# Refining a minibinder against a staphylococcal kinase domain

The target was a protein kinase domain-containing protein from Staphylococcus pseudintermedius, possibly just one domain of the full protein. Its binding site combined a helix, a neighboring strand and the surrounding loops.

Target sequence: MNINKSCEIVHRILEGVQYLHKNHIIHNDLNPSNIIYSKDNKIKIIDLGIATYINSNETRLGAEQFSSPEQLLKKESTIKTDIWGVGCILYYLIEGHRPFKGNKEQLEIKPVIKTKVPIQLKHLIISMLERDSVKRPSIKESIEILEKIKLIL

Starting binder sequence: SDAELVAAAVALARSGRRRVAIFLDDDTPGITIAVRRPVGSAEVRASRNDDGEVELELIEESDDGEDDEEDERLMERQLEEAERELRELLR

This is the structural model for those sequences.
Amino acid sequence: MNINKSCEIVHRILEGVQYLHKNHIIHNDLNPSNIIYSKDNKIKIIDLGIATYINSNETRLGAEQFSSPEQLLKKESTIKTDIWGVGCILYYLIEGHRPFKGNKEQLEIKPVIKTKVPIQLKHLIISMLERDSVKRPSIKESIEILEKIKLIL
Amino acid sequence: SDAELVAAAVALARSGRRRVAIFLDDDTPGITIAVRRPVGSAEVRASRNDDGEVELELIEESDDGEDDEEDERLMERQLEEAERELRELLR
Repeated sequence: MNINKSCEIVHRILEGVQYLHKNHIIHNDLNPSNIIYSKDNKIKIIDLGIATYINSNETRLGAEQFSSPEQLLKKESTIKTDIWGVGCILYYLIEGHRPFKGNKEQLEIKPVIKTKVPIQLKHLIISMLERDSVKRPSIKESIEILEKIKLIL
Repeated sequence: SDAELVAAAVALARSGRRRVAIFLDDDTPGITIAVRRPVGSAEVRASRNDDGEVELELIEESDDGEDDEEDERLMERQLEEAERELRELLR
């Protein structure tokens, strides 16, 4: 998929996730199959069946290949759990395949980005996929980075 | 605020009673509740009006104008049911 289009789609996804987070909800199952994108920048984020409340001490496991390390380790989900899911979606849009195949690779490997992209985009994807959720960028930081990348494409 | 509305929608989704999504259209995010149709797709958009009351708006995807009285009655019943379920959770 076109790099500029991929960044635009993810920017819109982040705005939808921000809406959820402002309303105290963590989605927990962000992956490409739960995003419907149509022309005119319309998106739907579907499947809220495993959503949790911020600070609820709940753990819900979404699709295993897209689940964050904290979900796989049955730790509390946070708003950074959704940043991991968005990172997987962005990786998928750029590389054409999911970053992790299974067997809890999220805990052991870091994915490689083979497509030639601006270094800032590569760094964003890697940072969204940090095993330590605290090290992942915020939604605001992620949107700001995407906006800057858009200016150089 | 949308917090109570979003919480009610999430409760519907978690119960398995309704499929619920977040939509984003021209920077105006909101909640949709899926409604079944024989042909095409339709959704109910939920929001709060200026008086703080929940309003439901039917949003249809294009399917070449199939207007069936039976389909319209089904849609109206689905809208009423979705509204009732949502208002019960908002109490």

All structures and binding effects described here were calculated, not measured.

The 91-residue binder laid its first helix across target Tyr19, Asn23, Ile25 and Leu48. Its first strand paired with the target's strand through backbone hydrogen bonds to Ile43 and Ile45. Each variant was built from, and compared with, the working design, initially this starting sequence. All changes were in the binder.

## Variant 1

Changing isoleucine 22 to phenylalanine and isoleucine 31 to alanine was predicted to weaken binding. In the first strand, Ile22 had nestled against target Tyr19, Leu20 and Leu48, while Ile31, in the second, only grazed Tyr19. The variant could not be placed reliably on the target. An aromatic ring may have crowded the hydrophobic patch, or alanine may have left a cavity.

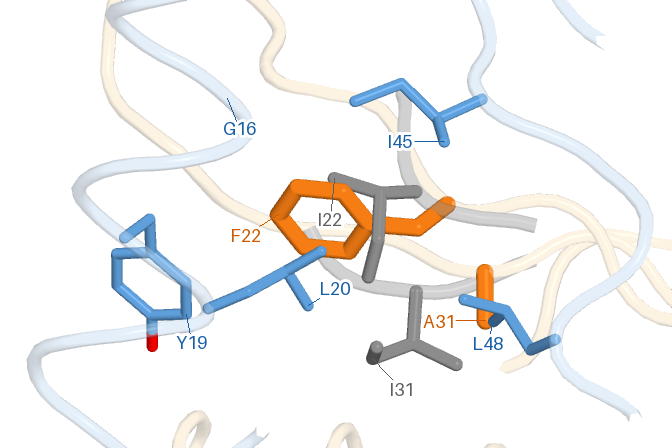
Isoleucine 22 to phenylalanine and isoleucine 31 to alanine near target Tyr19, Leu20 and Leu48, with old side chains gray, new ones orange and target residues blue. The close-ups each come from a single predicted structure, whose polar contacts are dashed; the discussion ignores those that don't recur across predictions.

## Variant 2

The calculation disfavored valine 10 to leucine with aspartate 27 to tyrosine. The longer helix side chain at position 10 traded target Ile25 for Ala51 and Tyr53. Loop residue 27 gave up its salt bridge to target Arg12, and binder Asp2 lost its hydrogen bond to target Tyr19. The new packing apparently did not repay these polar losses.

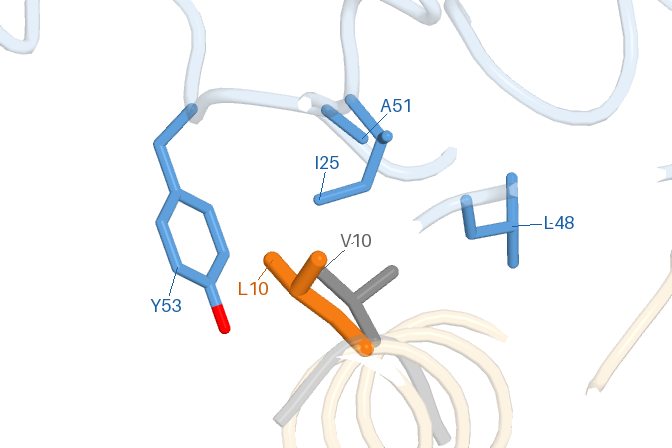
Valine 10 to leucine beside target Ile25, Ala51 and Tyr53.

## Variant 3

With arginine 14 to glycine and leucine 24 to alanine, the modelled interface deteriorated. From the helix, Arg14 had formed a salt bridge with target Glu58 and a hydrogen bond to the Ala51 backbone; glycine made neither. Ala24 preserved strand pairing with target Ile43 but no longer reached Arg12 or Glu15. Either truncation could have been costly.

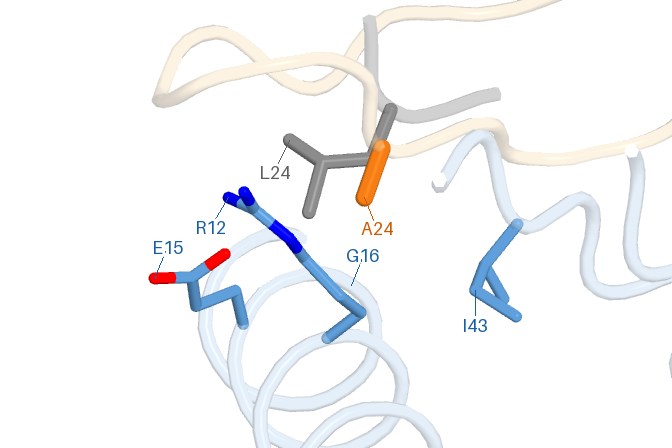
Leucine 24 to alanine near target Arg12, Glu15 and Ile43.

## Variant 4

The variant combining aspartate 2 to alanine and leucine 24 to isoleucine was predicted to bind more weakly. Alanine could not supply the hydrogen bond that Asp2, at the helix's start, had made to target Tyr19. Isoleucine moved a branch closer to the backbone, perhaps fitting less well beside target Arg12 and Glu15. No dependable binding geometry emerged to test either idea.

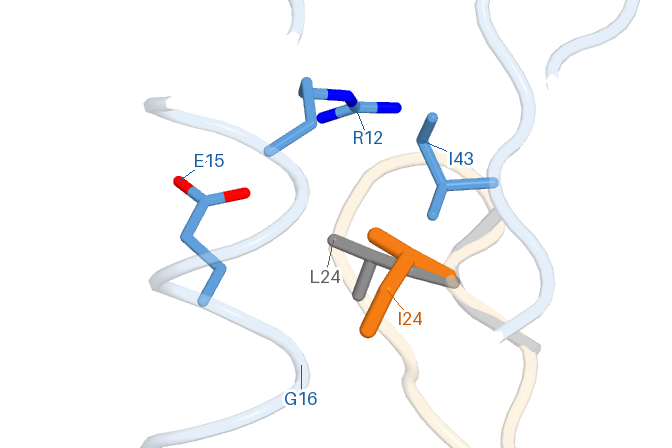
Leucine 24 to isoleucine near target Arg12, Glu15 and Ile43.

## Variant 5

Aspartate 2 to arginine, paired with valine 10 to arginine, was predicted to be severely damaging. The original residues had touched target Tyr19 and Ile25, respectively, but the variant's placement was uncertain. Long, charged side chains may have suited this largely hydrophobic surface poorly.

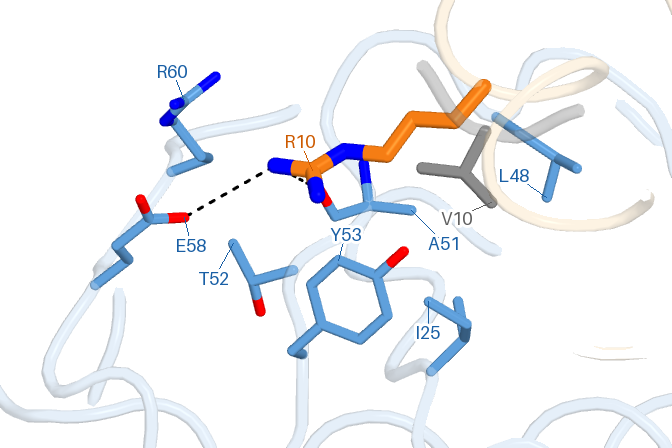
Valine 10 to arginine near target Ile25, Tyr53 and Arg60.

## Variant 6

Changing aspartate 2 to asparagine and valine 10 to isoleucine was strongly disfavored by the calculation. Again, no trustworthy complex emerged. Asparagine removed the charge beside target Tyr19, and isoleucine added bulk beside Ile25. Even conservative changes seemed unwelcome here, although their separate effects remained unknown.

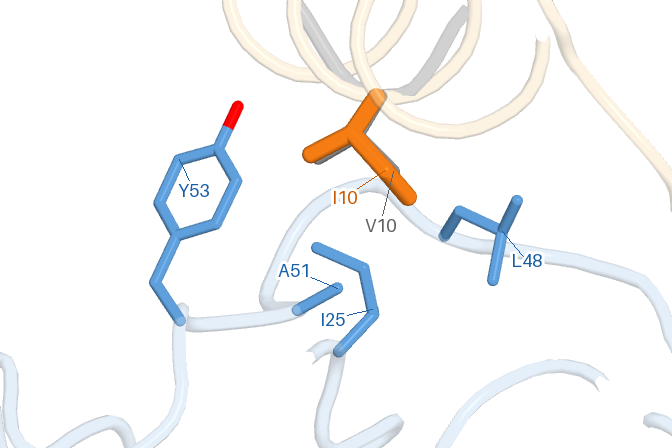
Valine 10 to isoleucine beside target Ile25, Ala51 and Tyr53.

## Variant 7

Alanine 21 to glycine, together with leucine 24 to methionine, was predicted to strengthen binding greatly. Met24 kept the backbone bond to target Ile43 and the contact with Glu15, and now also rested against Gly16 and Ile43. Its flexible, unbranched chain plausibly fitted between the target's helix and strand.

In the same binder strand, Gly21 gave up alanine's packing against target Ile46 and only skimmed Ile45 through Leu48. Binder Val20 and Ile22 lost packing with Leu48, but binder Val6, Ala7 and Val10 gained contacts with target Ile25, Tyr53 and Ala51, respectively. Neither change could be credited alone, and both were carried into the new working design.

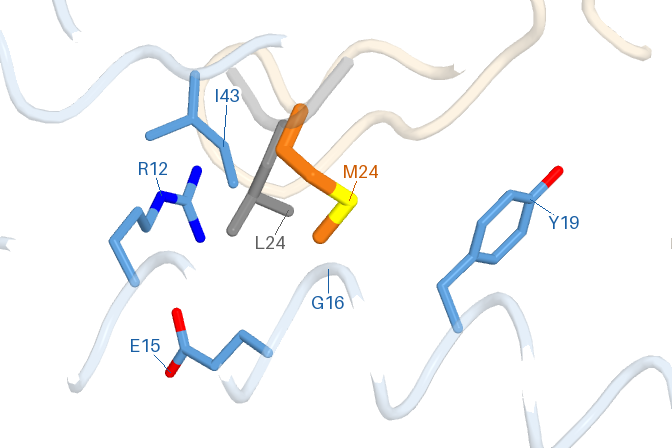
Leucine 24 to methionine among target Glu15, Gly16 and Ile43.

## Variant 8

The modelled interface deteriorated with valine 6 to threonine and phenylalanine 23 to isoleucine. In the helix, Thr6 still touched target Tyr19, Asn23 and Ile25, but brought a hydroxyl into mostly nonpolar surroundings. In the strand, Ile23 leaned on target Lys44, which phenylalanine had only brushed. Binder Met24 lost its packing against target Ile43, possibly contributing to the decline.

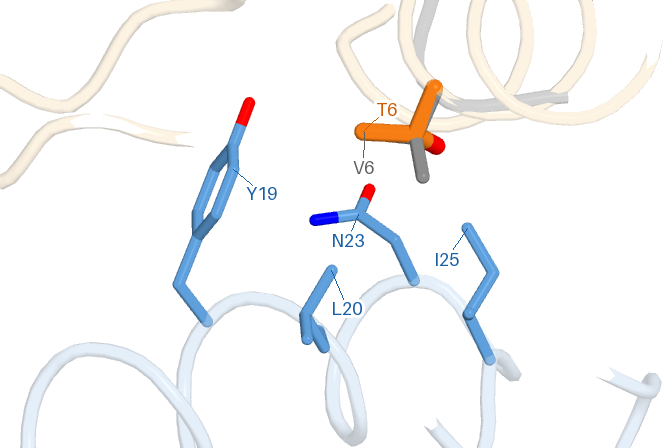
Valine 6 to threonine among target Tyr19, Asn23 and Ile25.

## Variant 9

After changing valine 6 to isoleucine and glutamate 43 to alanine, the binder was predicted to bind much more weakly. Ile6 kept valine's partners, whereas Ala43, in the third strand, lost the salt bridge to target Lys44. That loss offered the simplest explanation, despite a new bridge between binder Arg19 and target Asp47.

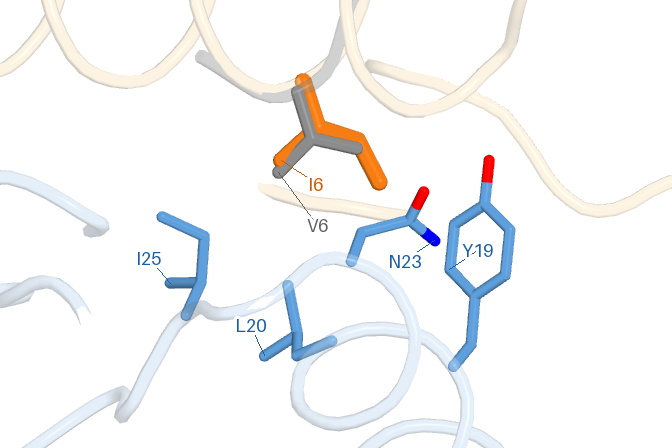
Valine 6 to isoleucine among target Tyr19, Asn23 and Ile25.

## Variant 10

Phenylalanine 23 to methionine with glutamate 43 to aspartate was predicted to weaken binding. Met23 settled against target Lys44, and the shorter Asp43 retained the salt bridge to it. However, binder Thr32 lost contact with Lys44, and binder Asp2 lost packing against target Tyr19. Preserving the charge was not enough in this combination.

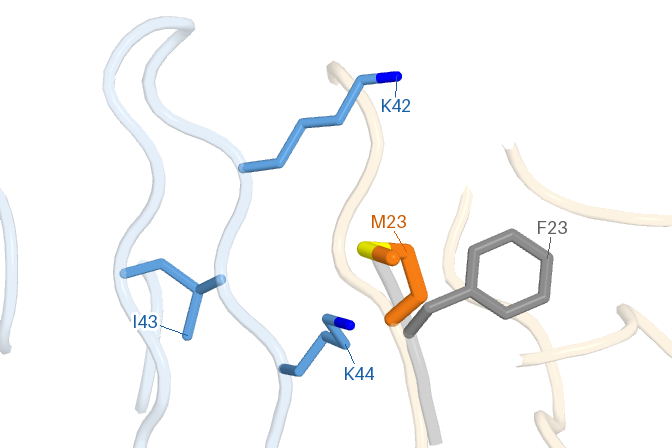
Phenylalanine 23 to methionine beside target Lys42, Ile43 and Lys44.

## Variant 11

The calculation strongly disfavored aspartate 26 to glutamate combined with glutamate 43 to alanine. Loop residue 26 lost a backbone hydrogen bond to target Arg12, and alanine again removed the salt bridge to target Lys44. Both variants containing Ala43 had thus suffered large predicted losses.

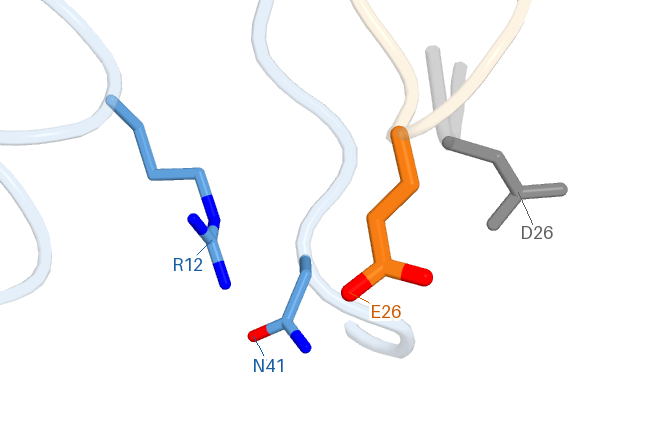
Aspartate 26 to glutamate near target Arg12 and Asn41.

## Variant 12

Aspartate 26 to glutamate with proline 29 to glutamate was predicted to be tolerated, leaving binding about the same. Glu26 again lacked the bond to target Arg12, while Glu29, in the second strand, maintained proline's contact with target Tyr19. Unless Glu29 was compensating, this implicated Ala43 in the previous variant's decline. The working design stayed unchanged.

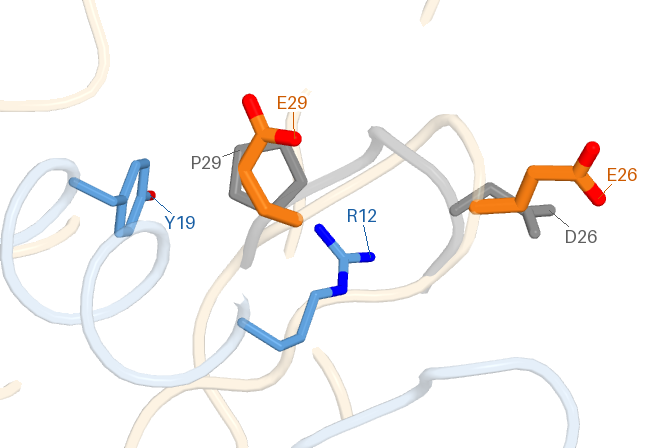
Proline 29 to glutamate and aspartate 26 to glutamate near target Tyr19 and Arg12.

## Variant 13

Introducing alanine 13 to proline and glutamate 43 to arginine was predicted to be highly damaging. Ala13 had touched target Leu48 from within the helix, which proline would tend to distort. Arginine put a positive charge where glutamate had attracted target Lys44. Both explanations remained conjectural, since the variant could not be positioned with confidence.

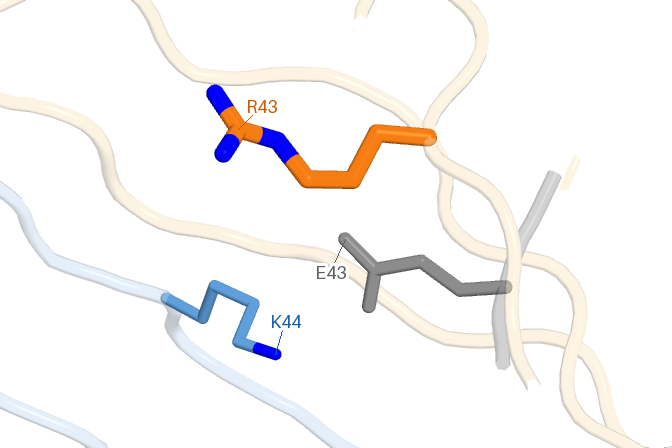
Glutamate 43 to arginine near target Lys44, with the variant superimposed on the working design's pose.

## Variant 14

With methionine 24 to isoleucine and glutamate 43 to tyrosine, the binder was predicted to bind more weakly. Ile24 still met target Gly16 and Ile43 but no longer reached Glu15. Tyr43 lay against target Lys44 without an opposing charge. Both reach and charge pairing may have mattered.

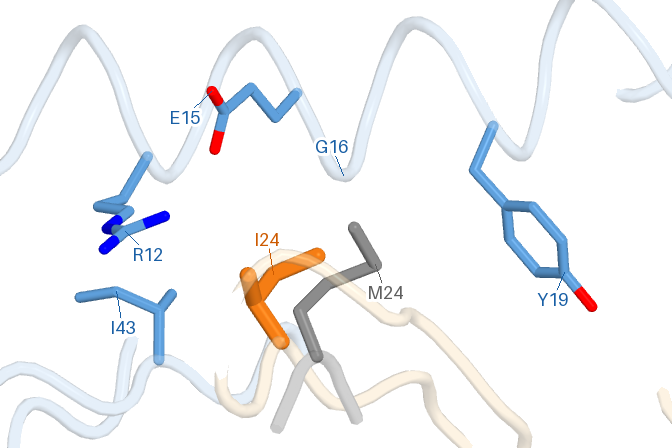
Methionine 24 to isoleucine among target Glu15, Gly16 and Ile43.

## Variant 15

Changing arginine 36 to proline and aspartate 63 to proline was predicted to be advantageous. Neither loop position made persistent contact with the target, before or after, so contacts did not explain the gain. Proline restricts backbone motion and may have stiffened these loops. Both changes joined the working design.

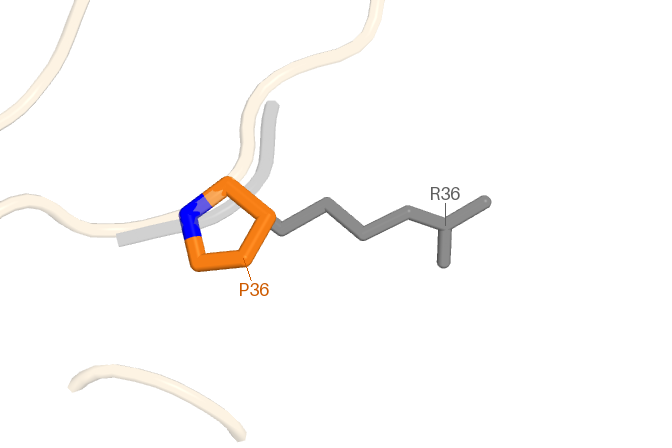
Arginine 36 to proline, with no target residue close enough to be drawn.

## What the predictions favored

Variant 15 was the best design overall, carrying Gly21, Met24, Pro36 and Pro63. It was predicted to bind much more tightly than the starting binder, with a confidently modelled interface.

Final binder sequence: SDAELVAAAVALARSGRRRVGIFMDDDTPGITIAVPRPVGSAEVRASRNDDGEVELELIEESPDGEDDEEDERLMERQLEEAERELRELLR

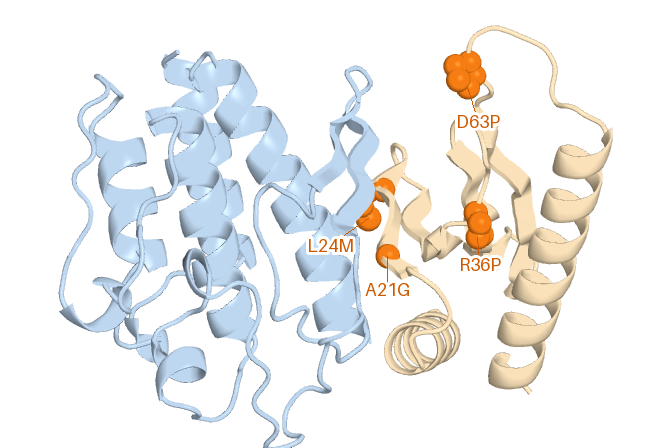
The final complex, with the target pale blue, the binder pale orange and side chains that differ from the start as orange spheres.

The predictions favored a binder strand paired with target Ile43 and Ile45. It carried aliphatic Ile22 against target Tyr19 and Leu20 and, in combination with Gly21, flexible Met24 against target Glu15, Gly16 and Ile43. The binder's helix supplied compact hydrophobic residues, Val6, Val10 and Ala13, to the surface spanning target Tyr19, Ile25 and Leu48.

Polar partners completed the interface: binder Asp2 for target Tyr19, binder Arg14 for target Glu58 and, best supported, binder Glu43 for target Lys44. Prolines were favored as a pair in loops away from the site.

Because changes always came in pairs, individual preferences remained inferences. The calculations argued against losing the negative charge at binder position 43, replacing Asp2, enlarging positions 10 or 22, putting alanine or isoleucine at 24, or placing proline within the binding helix.